Swaps in a helical minibinder against a single-stranded DNA-binding protein

The starting design is a 72-residue minibinder with four helices, the first lying across the strands of its target, a single-stranded DNA-binding protein from Streptosporangiaceae. Every structure and outcome here is a computer prediction, not a measurement.

Target: MDIQVSITGRIAFPPRFFPAKGDSPAMWSAKLEVNGPPTPGRDGAPYVPTRQVEVVTYGVAAIRAGESYRQGHLLVVQGCDLVARSFESRDRAGHKTVRSIIKITATAIGLCSRYSMVSESTSPSQISAASPRMVQGASAADEAQPAAAA

Starting design: NEELEEEFLSFVIFFLNYLEHKKGASPKTVEEYKKRLESMSEEEREKFLEKEKESKDIESVYEKLIEFLEKQ

Folding the sequences together gives this model.
Amino acid sequence: MDIQVSITGRIAFPPRFFPAKGDSPAMWSAKLEVNGPPTPGRDGAPYVPTRQVEVVTYGVAAIRAGESYRQGHLLVVQGCDLVARSFESRDRAGHKTVRSIIKITATAIGLCSRYSMVSESTSPSQISAASPRMVQGASAADEAQPAAAA
Amino acid sequence: NEELEEEFLSFVIFFLNYLEHKKGASPKTVEEYKKRLESMSEEEREKFLEKEKESKDIESVYEKLIEFLEKQ
């Protein structure tokens, strides 16, 4: 049992992808910019701080994410395995800065429709047939059949 | 410059995940590599970011980065 978190954020940079290789599953990640609560600014105008959250997923979900999501997309993410990391940097003047990133492992990812239309471009059966594990020639007896309850 | 730093942080997270999940690195080893990454110059960071963006074989880039960090 793990802590579940939910975030909404915009993909800041082109996502990263490592394809499946041998026994190693595919891996996908994106940095999301997440708006914090509004804060009063120096001029009295509202200021909305931005938080950085790295989202990672693995396997077939990573393949689908890599084919689905691009820089600029607004995502809703449910995740787990929350990790906070710090990273020290220096500018050219030698001043130290300490950055922190929250990383989560996504259990679900979707496009947010709050500000933009979204559409589904692939049917569920078509997605299932495109699964790397669904190569024709694998034993049918090894697959869990969705119709078992019928 | 700030954009480069943000992009490098994303690169670092993905690389550390690669070490942990693909290479089986211990948490101590992952932390050791993180500290070495913190010591990289902006020029070195940009070099590896560009190699990653240009590469069709990201694993090769990460293996070269490991070699670079081991020499520090």

On helix 1, Leu9 and Val12 meet target Phe87, Phe14 rests among target residues including Phe18 and Met27, and Glu5 and Glu6 pair with target Arg99. The other helices add contacts around these patches. Each variant makes one or more swaps in the incumbent, the best binder design so far.

Q: Binder Lys22 touches target Phe18 and Ser24 and hydrogen-bonds to the backbone of target Pro25. What does K22M do?

A: The variant is inferior by the score and is dropped. Methionine still reaches Phe18 and Ser24 but has no amino group to donate the hydrogen bond, which may be the cost in this setting.

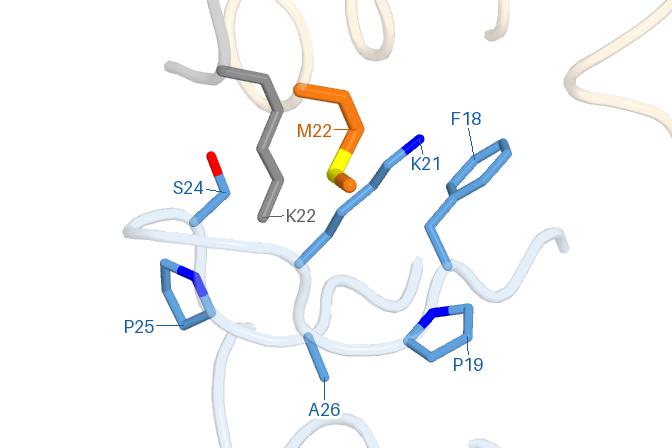
K22M near target Phe18, Ser24 and Pro25, with the old side chain gray, the new one orange and target residues blue. In every panel, a dashed line is a polar contact in that particular model; only those that persist from model to model count as bonds in the text.

Q: Val12, midway along helix 1, leans on target Phe87. How does V12S fare?

A: By the score it is far inferior. Serine still meets the ring, but binder Phe8 loses it, and new contacts from binder Ile13 and Leu16 do not compensate. A small polar group probably suits this aromatic surface poorly.

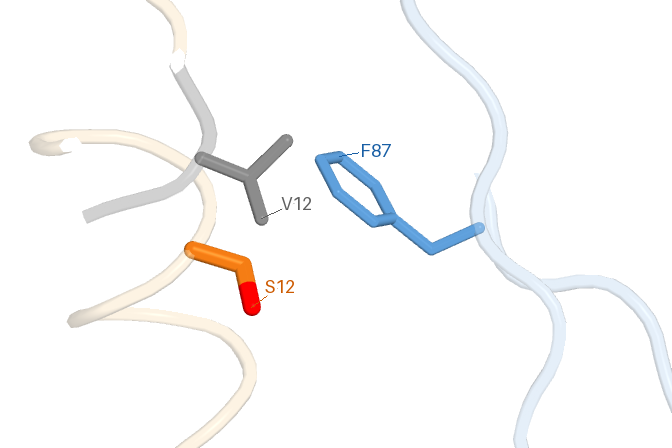
V12S beside target Phe87.

Q: On helix 1, Glu3 touches target Phe13 and Ser10 hydrogen-bonds to target Arg16 and Glu54. On helix 2, Lys34 bonds to the backbone of target Ser86. What comes of E3Y+S10E+K34G?

A: The result is far inferior by the score, and no reliable placement is predicted. Glutamate at position 10 might repel target Glu54, and glycine might loosen helix 2, but the effects cannot be separated.

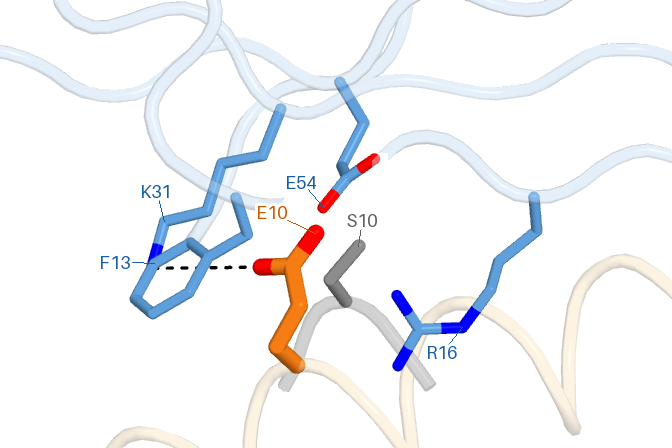
S10E among target Phe13, Arg16, Lys31 and Glu54.

Q: Glu7, early in helix 1, lies against target Phe13. What happens with E7M?

A: It scores as inferior to the incumbent. Methionine finds no lasting partner, and binder Ser10 loses its hydrogen bonds to target Arg16 and Glu54. The swap seems to disturb nearby polar contacts without supplying hydrophobic packing of its own.

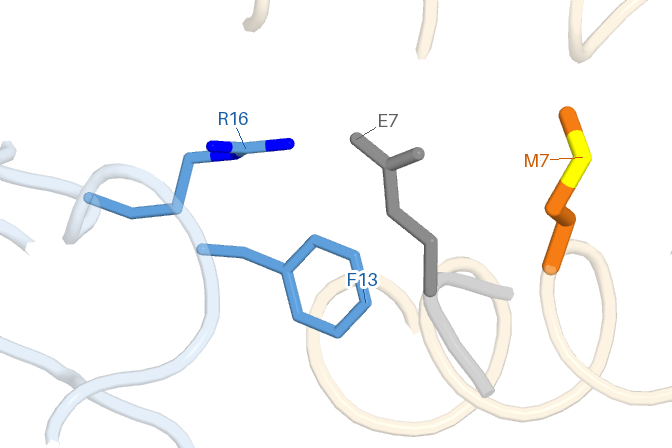
E7M near target Phe13 and Arg16.

Q: Binder Glu3 meets target Phe13, binder Leu9 sits among target Phe87, Arg99 and Ile101, and Glu38 on helix 2 touches target Phe87 and Glu88. What about E3K+L9F+E38Q?

A: This combination is inferior by the score. Lys3 leaves Phe13, Phe9 additionally reaches target Ser100, and Gln38 keeps its contacts while removing a like-charge pairing. The losses at Phe13 may matter, though no single swap can be blamed.

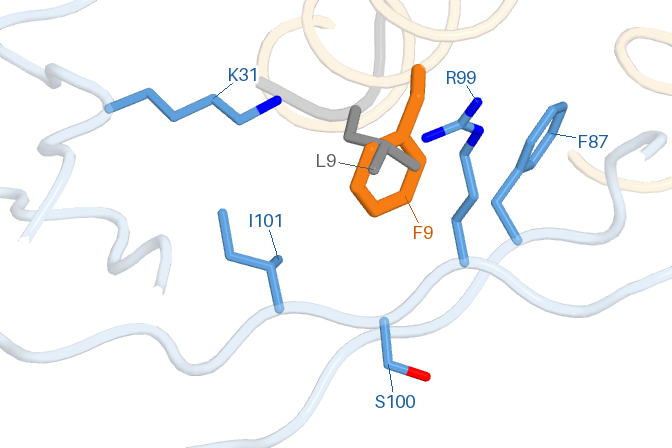
L9F among target Phe87, Arg99, Ser100 and Ile101.

Q: Glu59 on helix 4 touches target Phe18 and forms a salt bridge with target Lys21. What does E59D bring?

A: A far inferior design by the score, so the start remains the incumbent. Aspartate keeps the charge and the Phe18 contact but loses the bridge, probably because it is one carbon shorter. Binder Ser10 also loses its hydrogen bonds.

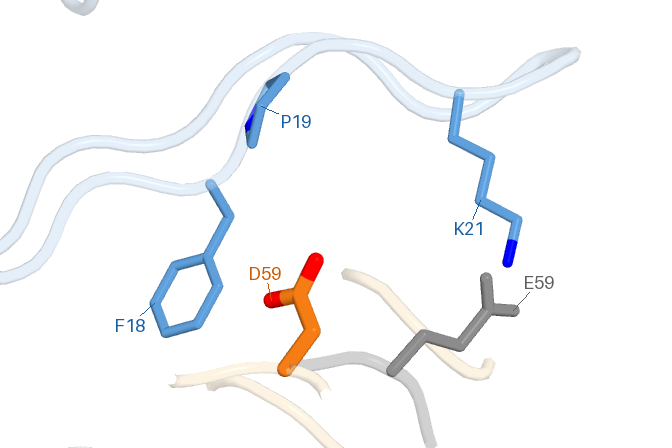
E59D near target Phe18, Pro19 and Lys21.

Q: Along helix 1, Ile13 touches target Glu54, Ile101 and Lys103, Leu16 only grazes target Arg85, and Lys22 meets target Phe18, Ser24 and Pro25. How does I13V+L16W+K22M fare?

A: It is superior by the score and becomes the incumbent. Trp16 spreads over target Arg85, Phe87 and Ile101, and binder Glu20 gains a salt bridge to that arginine. Val13 gives up Lys103, while Met22 trades the Pro25 hydrogen bond for contact with target Met27. The broad tryptophan ring plausibly helps, especially as K22M alone is inferior, but no variant isolates it.

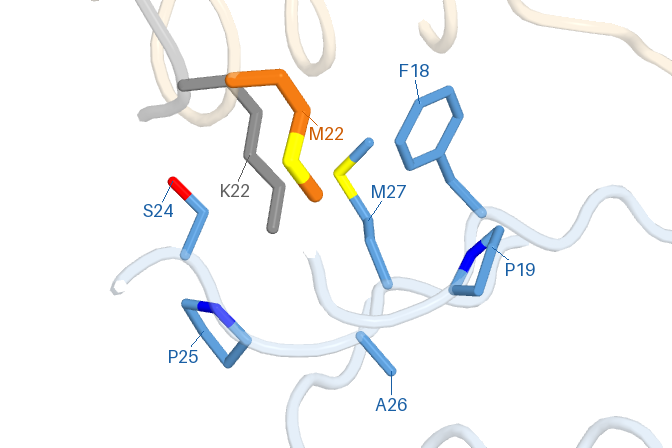
K22M near target Phe18, Ser24, Pro25 and Met27.

Q: Asn17 on helix 1 touches target Met27 and hydrogen-bonds to target Lys103. What does N17S do?

A: By the score this variant is superior, and the swap is carried forward. Serine keeps Met27 and drops the hydrogen bond, while binder His21 now reaches Met27 too. The smaller side chain may let the helix settle more snugly.

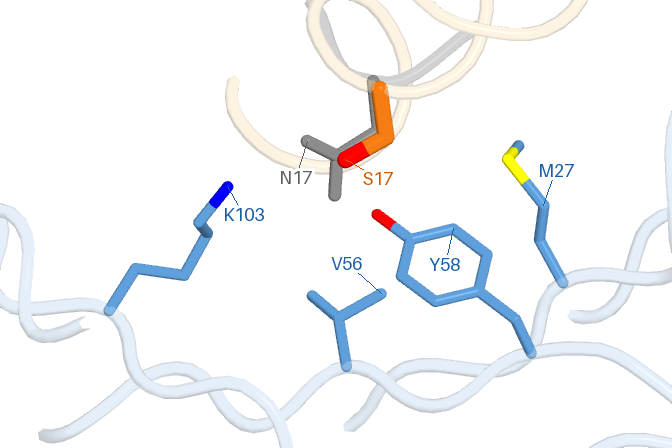
N17S among target Met27, Val56, Tyr58 and Lys103.

Q: Binder Leu9 touches target Phe87, Arg99 and Ile101, binder Ser10 bonds to target Arg16 and Glu54, and Glu63 on helix 4 has no consistent target partner. What comes of L9F+S10T+E63D?

A: The variant proves far inferior by the score, with no trustworthy binding arrangement. Enlarging two neighbouring interface residues may crowd helix 1, but there are no contacts to confirm this.

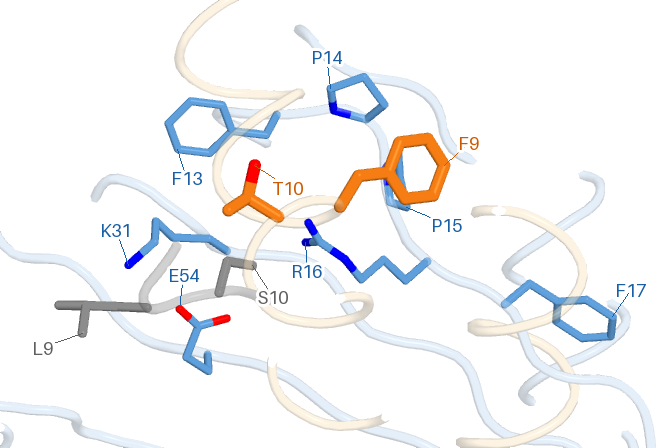
L9F+S10T, overlaid on the earlier design's pose, with target Phe13, Arg16, Lys31 and Glu54.

Q: Phe11 on helix 1 brushes target Arg16, Glu42 on helix 3 brushes target Arg92, and Ile58 on helix 4 rests on target Phe18. What about F11G+E42P+I58V?

A: It is far inferior by the score, and its position on the target is uncertain. Glycine and proline both tend to destabilize helices, so the damage may lie in the binder's own fold.

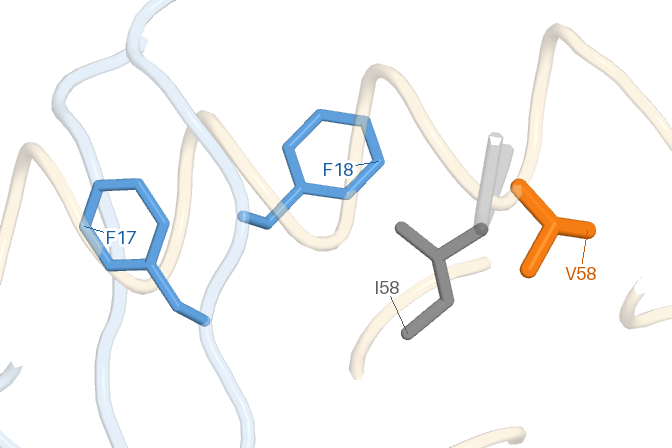
I58V, overlaid on the earlier design's pose, near target Phe17 and Phe18.

Q: Binder Glu7 and Val12 touch target Phe13 and Phe87 respectively, and Leu49 on helix 3 skims target Arg16. What happens with E7V+V12Y+L49Q?

A: The score marks it far inferior, and no dependable complex emerges. Tyrosine may be too bulky at position 12, or glutamine may weaken the binder's internal packing.

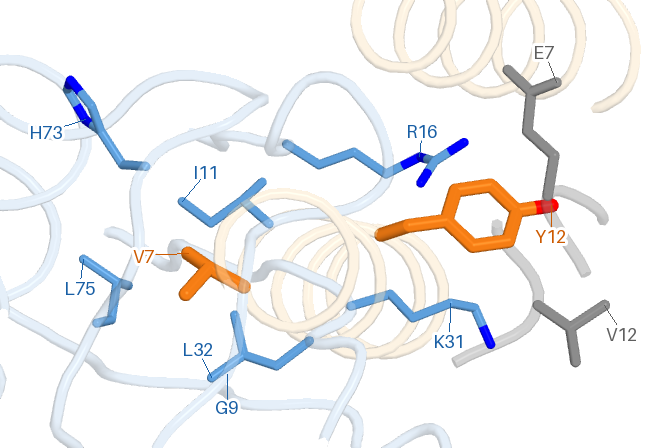
E7V+V12Y, overlaid on the earlier design's pose, with target Ile11, Arg16, Lys31 and Leu75.

Q: Binder Leu9 nestles among target Phe87, Arg99 and Ile101. What does L9F do alone?

A: It is far inferior by the score. Phenylalanine keeps the same partners, and the only loss is binder Glu6 touching target Gln52, so the contacts explain little. A rigid ring may simply fit less well than leucine.

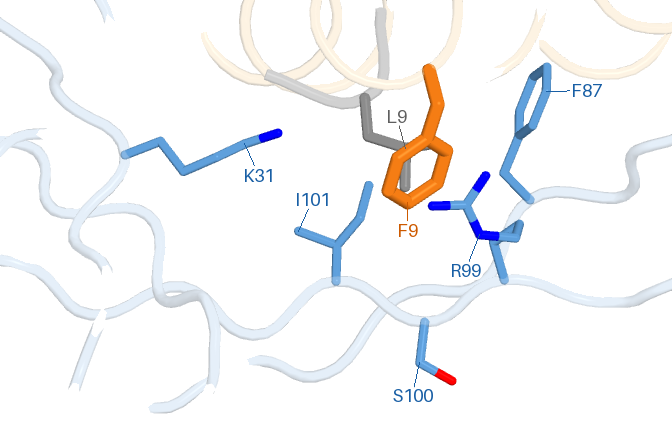
L9F beside target Phe87, Arg99 and Ile101.

Q: Binder Phe14 touches target Arg16, Phe17, Phe18, Met27, Trp28 and Ser29. Glu52 on helix 3 and Glu59 on helix 4 form salt bridges with target Arg16 and Lys21 respectively. How does F14R+E52S+E59D fare?

A: By the score it is far inferior, and it cannot be placed with confidence. It probably suffers from putting a positive charge near target Arg16 while removing that residue's acidic partner. E59D is also costly by itself in the starting design.

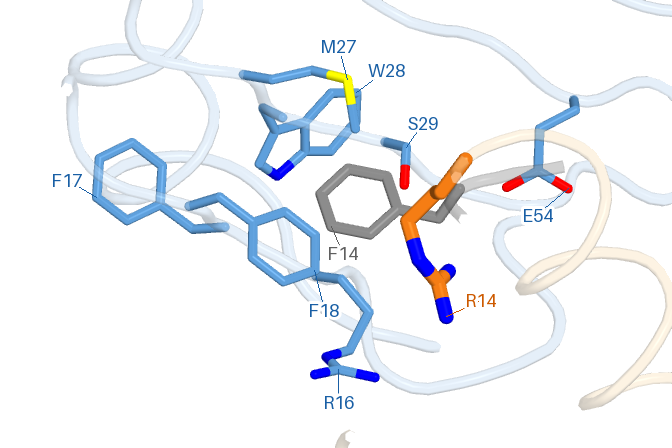
F14R among target Arg16, Phe18, Met27 and Trp28.

Q: Binder Glu7 touches target Phe13, binder Phe14 spans the strands bearing target Phe17 and Trp28, and binder Met22 meets target Phe18, Ser24 and Met27. What comes of E7W+F14M+M22K?

A: A variant far inferior by the score. Trp7 keeps Phe13, and Lys22 exchanges Phe18 for hydrogen bonds to the backbone of target Pro19 and Pro25. Met14 no longer reaches Phe17 or Trp28, so losing the flat ring is a plausible, though not isolated, cause.

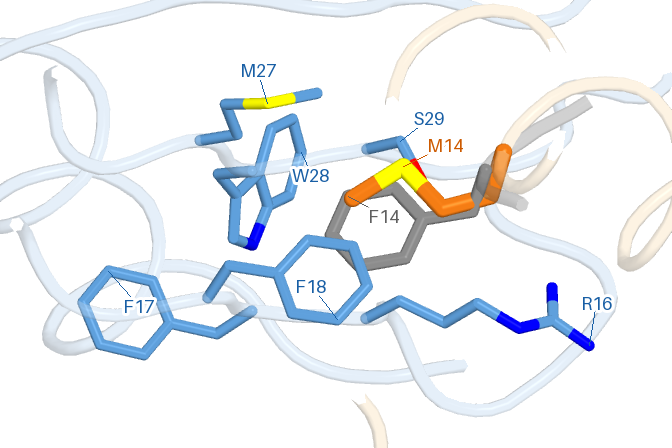
F14M among target Arg16, Phe17, Phe18, Met27 and Trp28.

Q: Binder Phe11 grazes target Arg16, binder Phe14 fills the site beside it, and binder Glu38 touches target Phe87 and Glu88. What does F11M+F14R+E38Q bring?

A: It comes out far inferior by the score. Met11 makes no lasting contact, and Gln38 keeps its partners. Arg14 loses target Phe17, Met27 and Trp28 and lies close to target Arg16, suggesting both poorer packing and repulsion.

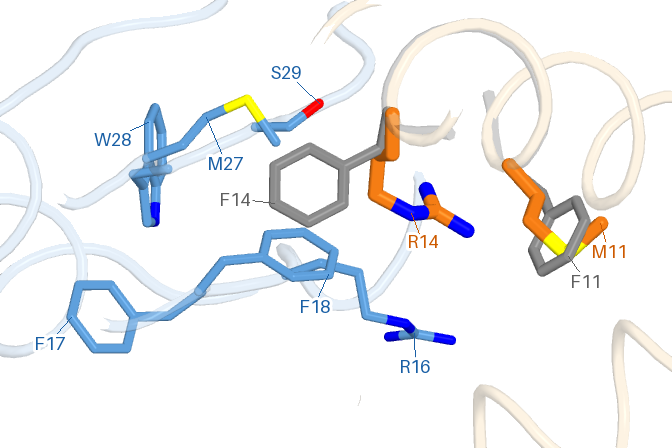
F11M+F14R near target Arg16, Phe18 and Ser29.

Q: Tyr18 on helix 1 rests on target Phe18, binder Lys34 bonds to the backbone of target Ser86, and binder Glu52 pairs with target Arg16. What about Y18L+K34I+E52A?

A: The score puts it far below the incumbent, and no clear docking is predicted. An aromatic ring, a hydrogen-bond donor and an acid disappear together, and any of these losses could contribute.

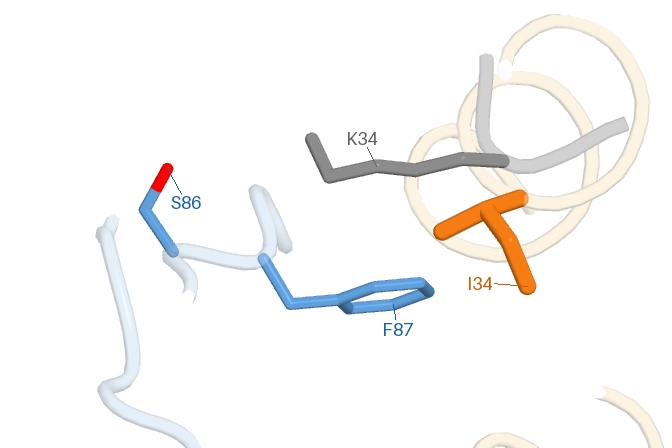
K34I, overlaid on the earlier design's pose, near target Ser86 and Phe87.

Q: Binder Phe14 covers target Arg16 through Phe18 and Met27 through Ser29. What does F14L do?

A: This lone swap is far inferior by the score and leaves no reliable placement. Leucine is hydrophobic too, so the site appears to need the size and flat shape of the ring as well.

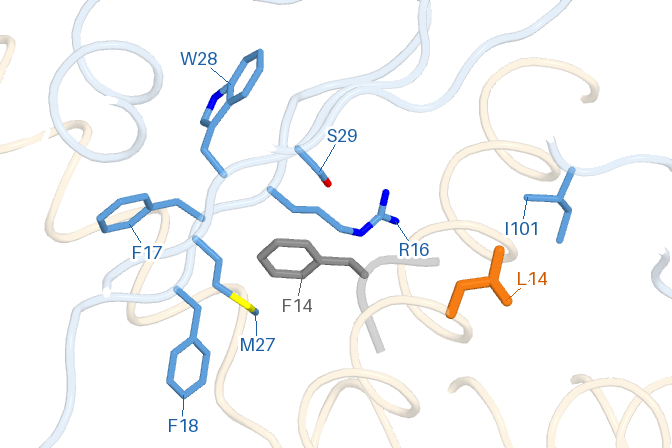
F14L, overlaid on the earlier design's pose, with target Arg16, Phe18, Met27 and Trp28.

Q: Binder Glu38 touches target Phe87 and hydrogen-bonds to the backbone of target Glu88, close to that residue's negative charge. How does E38R fare?

A: It is far inferior by the score. Arginine forms a salt bridge with Glu88 but loses the backbone bond and Phe87. The binder shifts, and its Glu3 and Glu6 leave target Phe13. Matching one charge apparently costs too much of the wider fit.

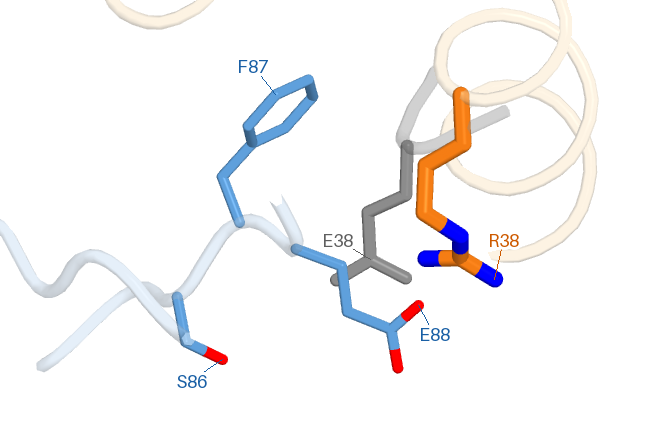
E38R near target Ser86, Phe87 and Glu88.

The best design overall carries I13V+L16W+N17S+K22M. It is far superior to the start by the score, and its interface is predicted with confidence.

Final design: NEELEEEFLSFVVFFWSYLEHMKGASPKTVEEYKKRLESMSEEEREKFLEKEKESKDIESVYEKLIEFLEKQ

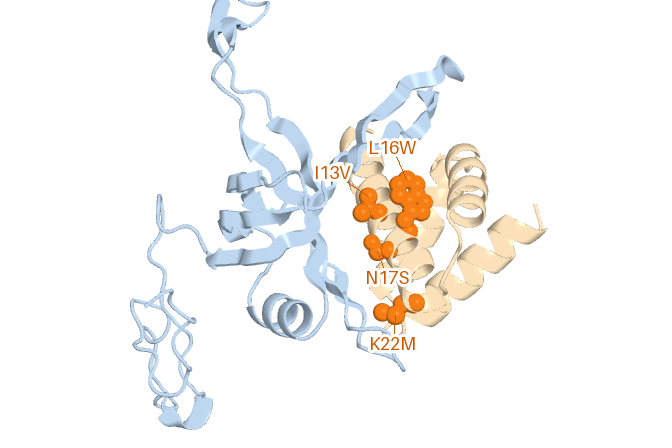
The final complex, with the target pale blue, the binder pale orange and side chains that differ from the start as orange spheres.

The predictions favor a helix that covers two largely hydrophobic patches on this target. Around target Phe18 and Met27, they favor phenylalanine at binder position 14 and a small serine at 17. Around target Phe87 and Ile101, they favor leucine at 9 and valine at 12. Tryptophan at 16, valine at 13 and methionine at 22 are supported only as a set.

Among polar residues, they favor keeping binder Glu7 by target Phe13, binder Glu38 on the backbone of target Glu88, and binder Glu59 within reach of target Lys21. Binder Ser10 and Glu52, both engaging target Arg16, also look worth keeping, though neither is swapped alone. The predictions argue against leucine, methionine or arginine at 14, phenylalanine at 9, serine at 12, a shorter acid at 59 and a reversed charge at 38, and more tentatively against glycine or proline in the helices.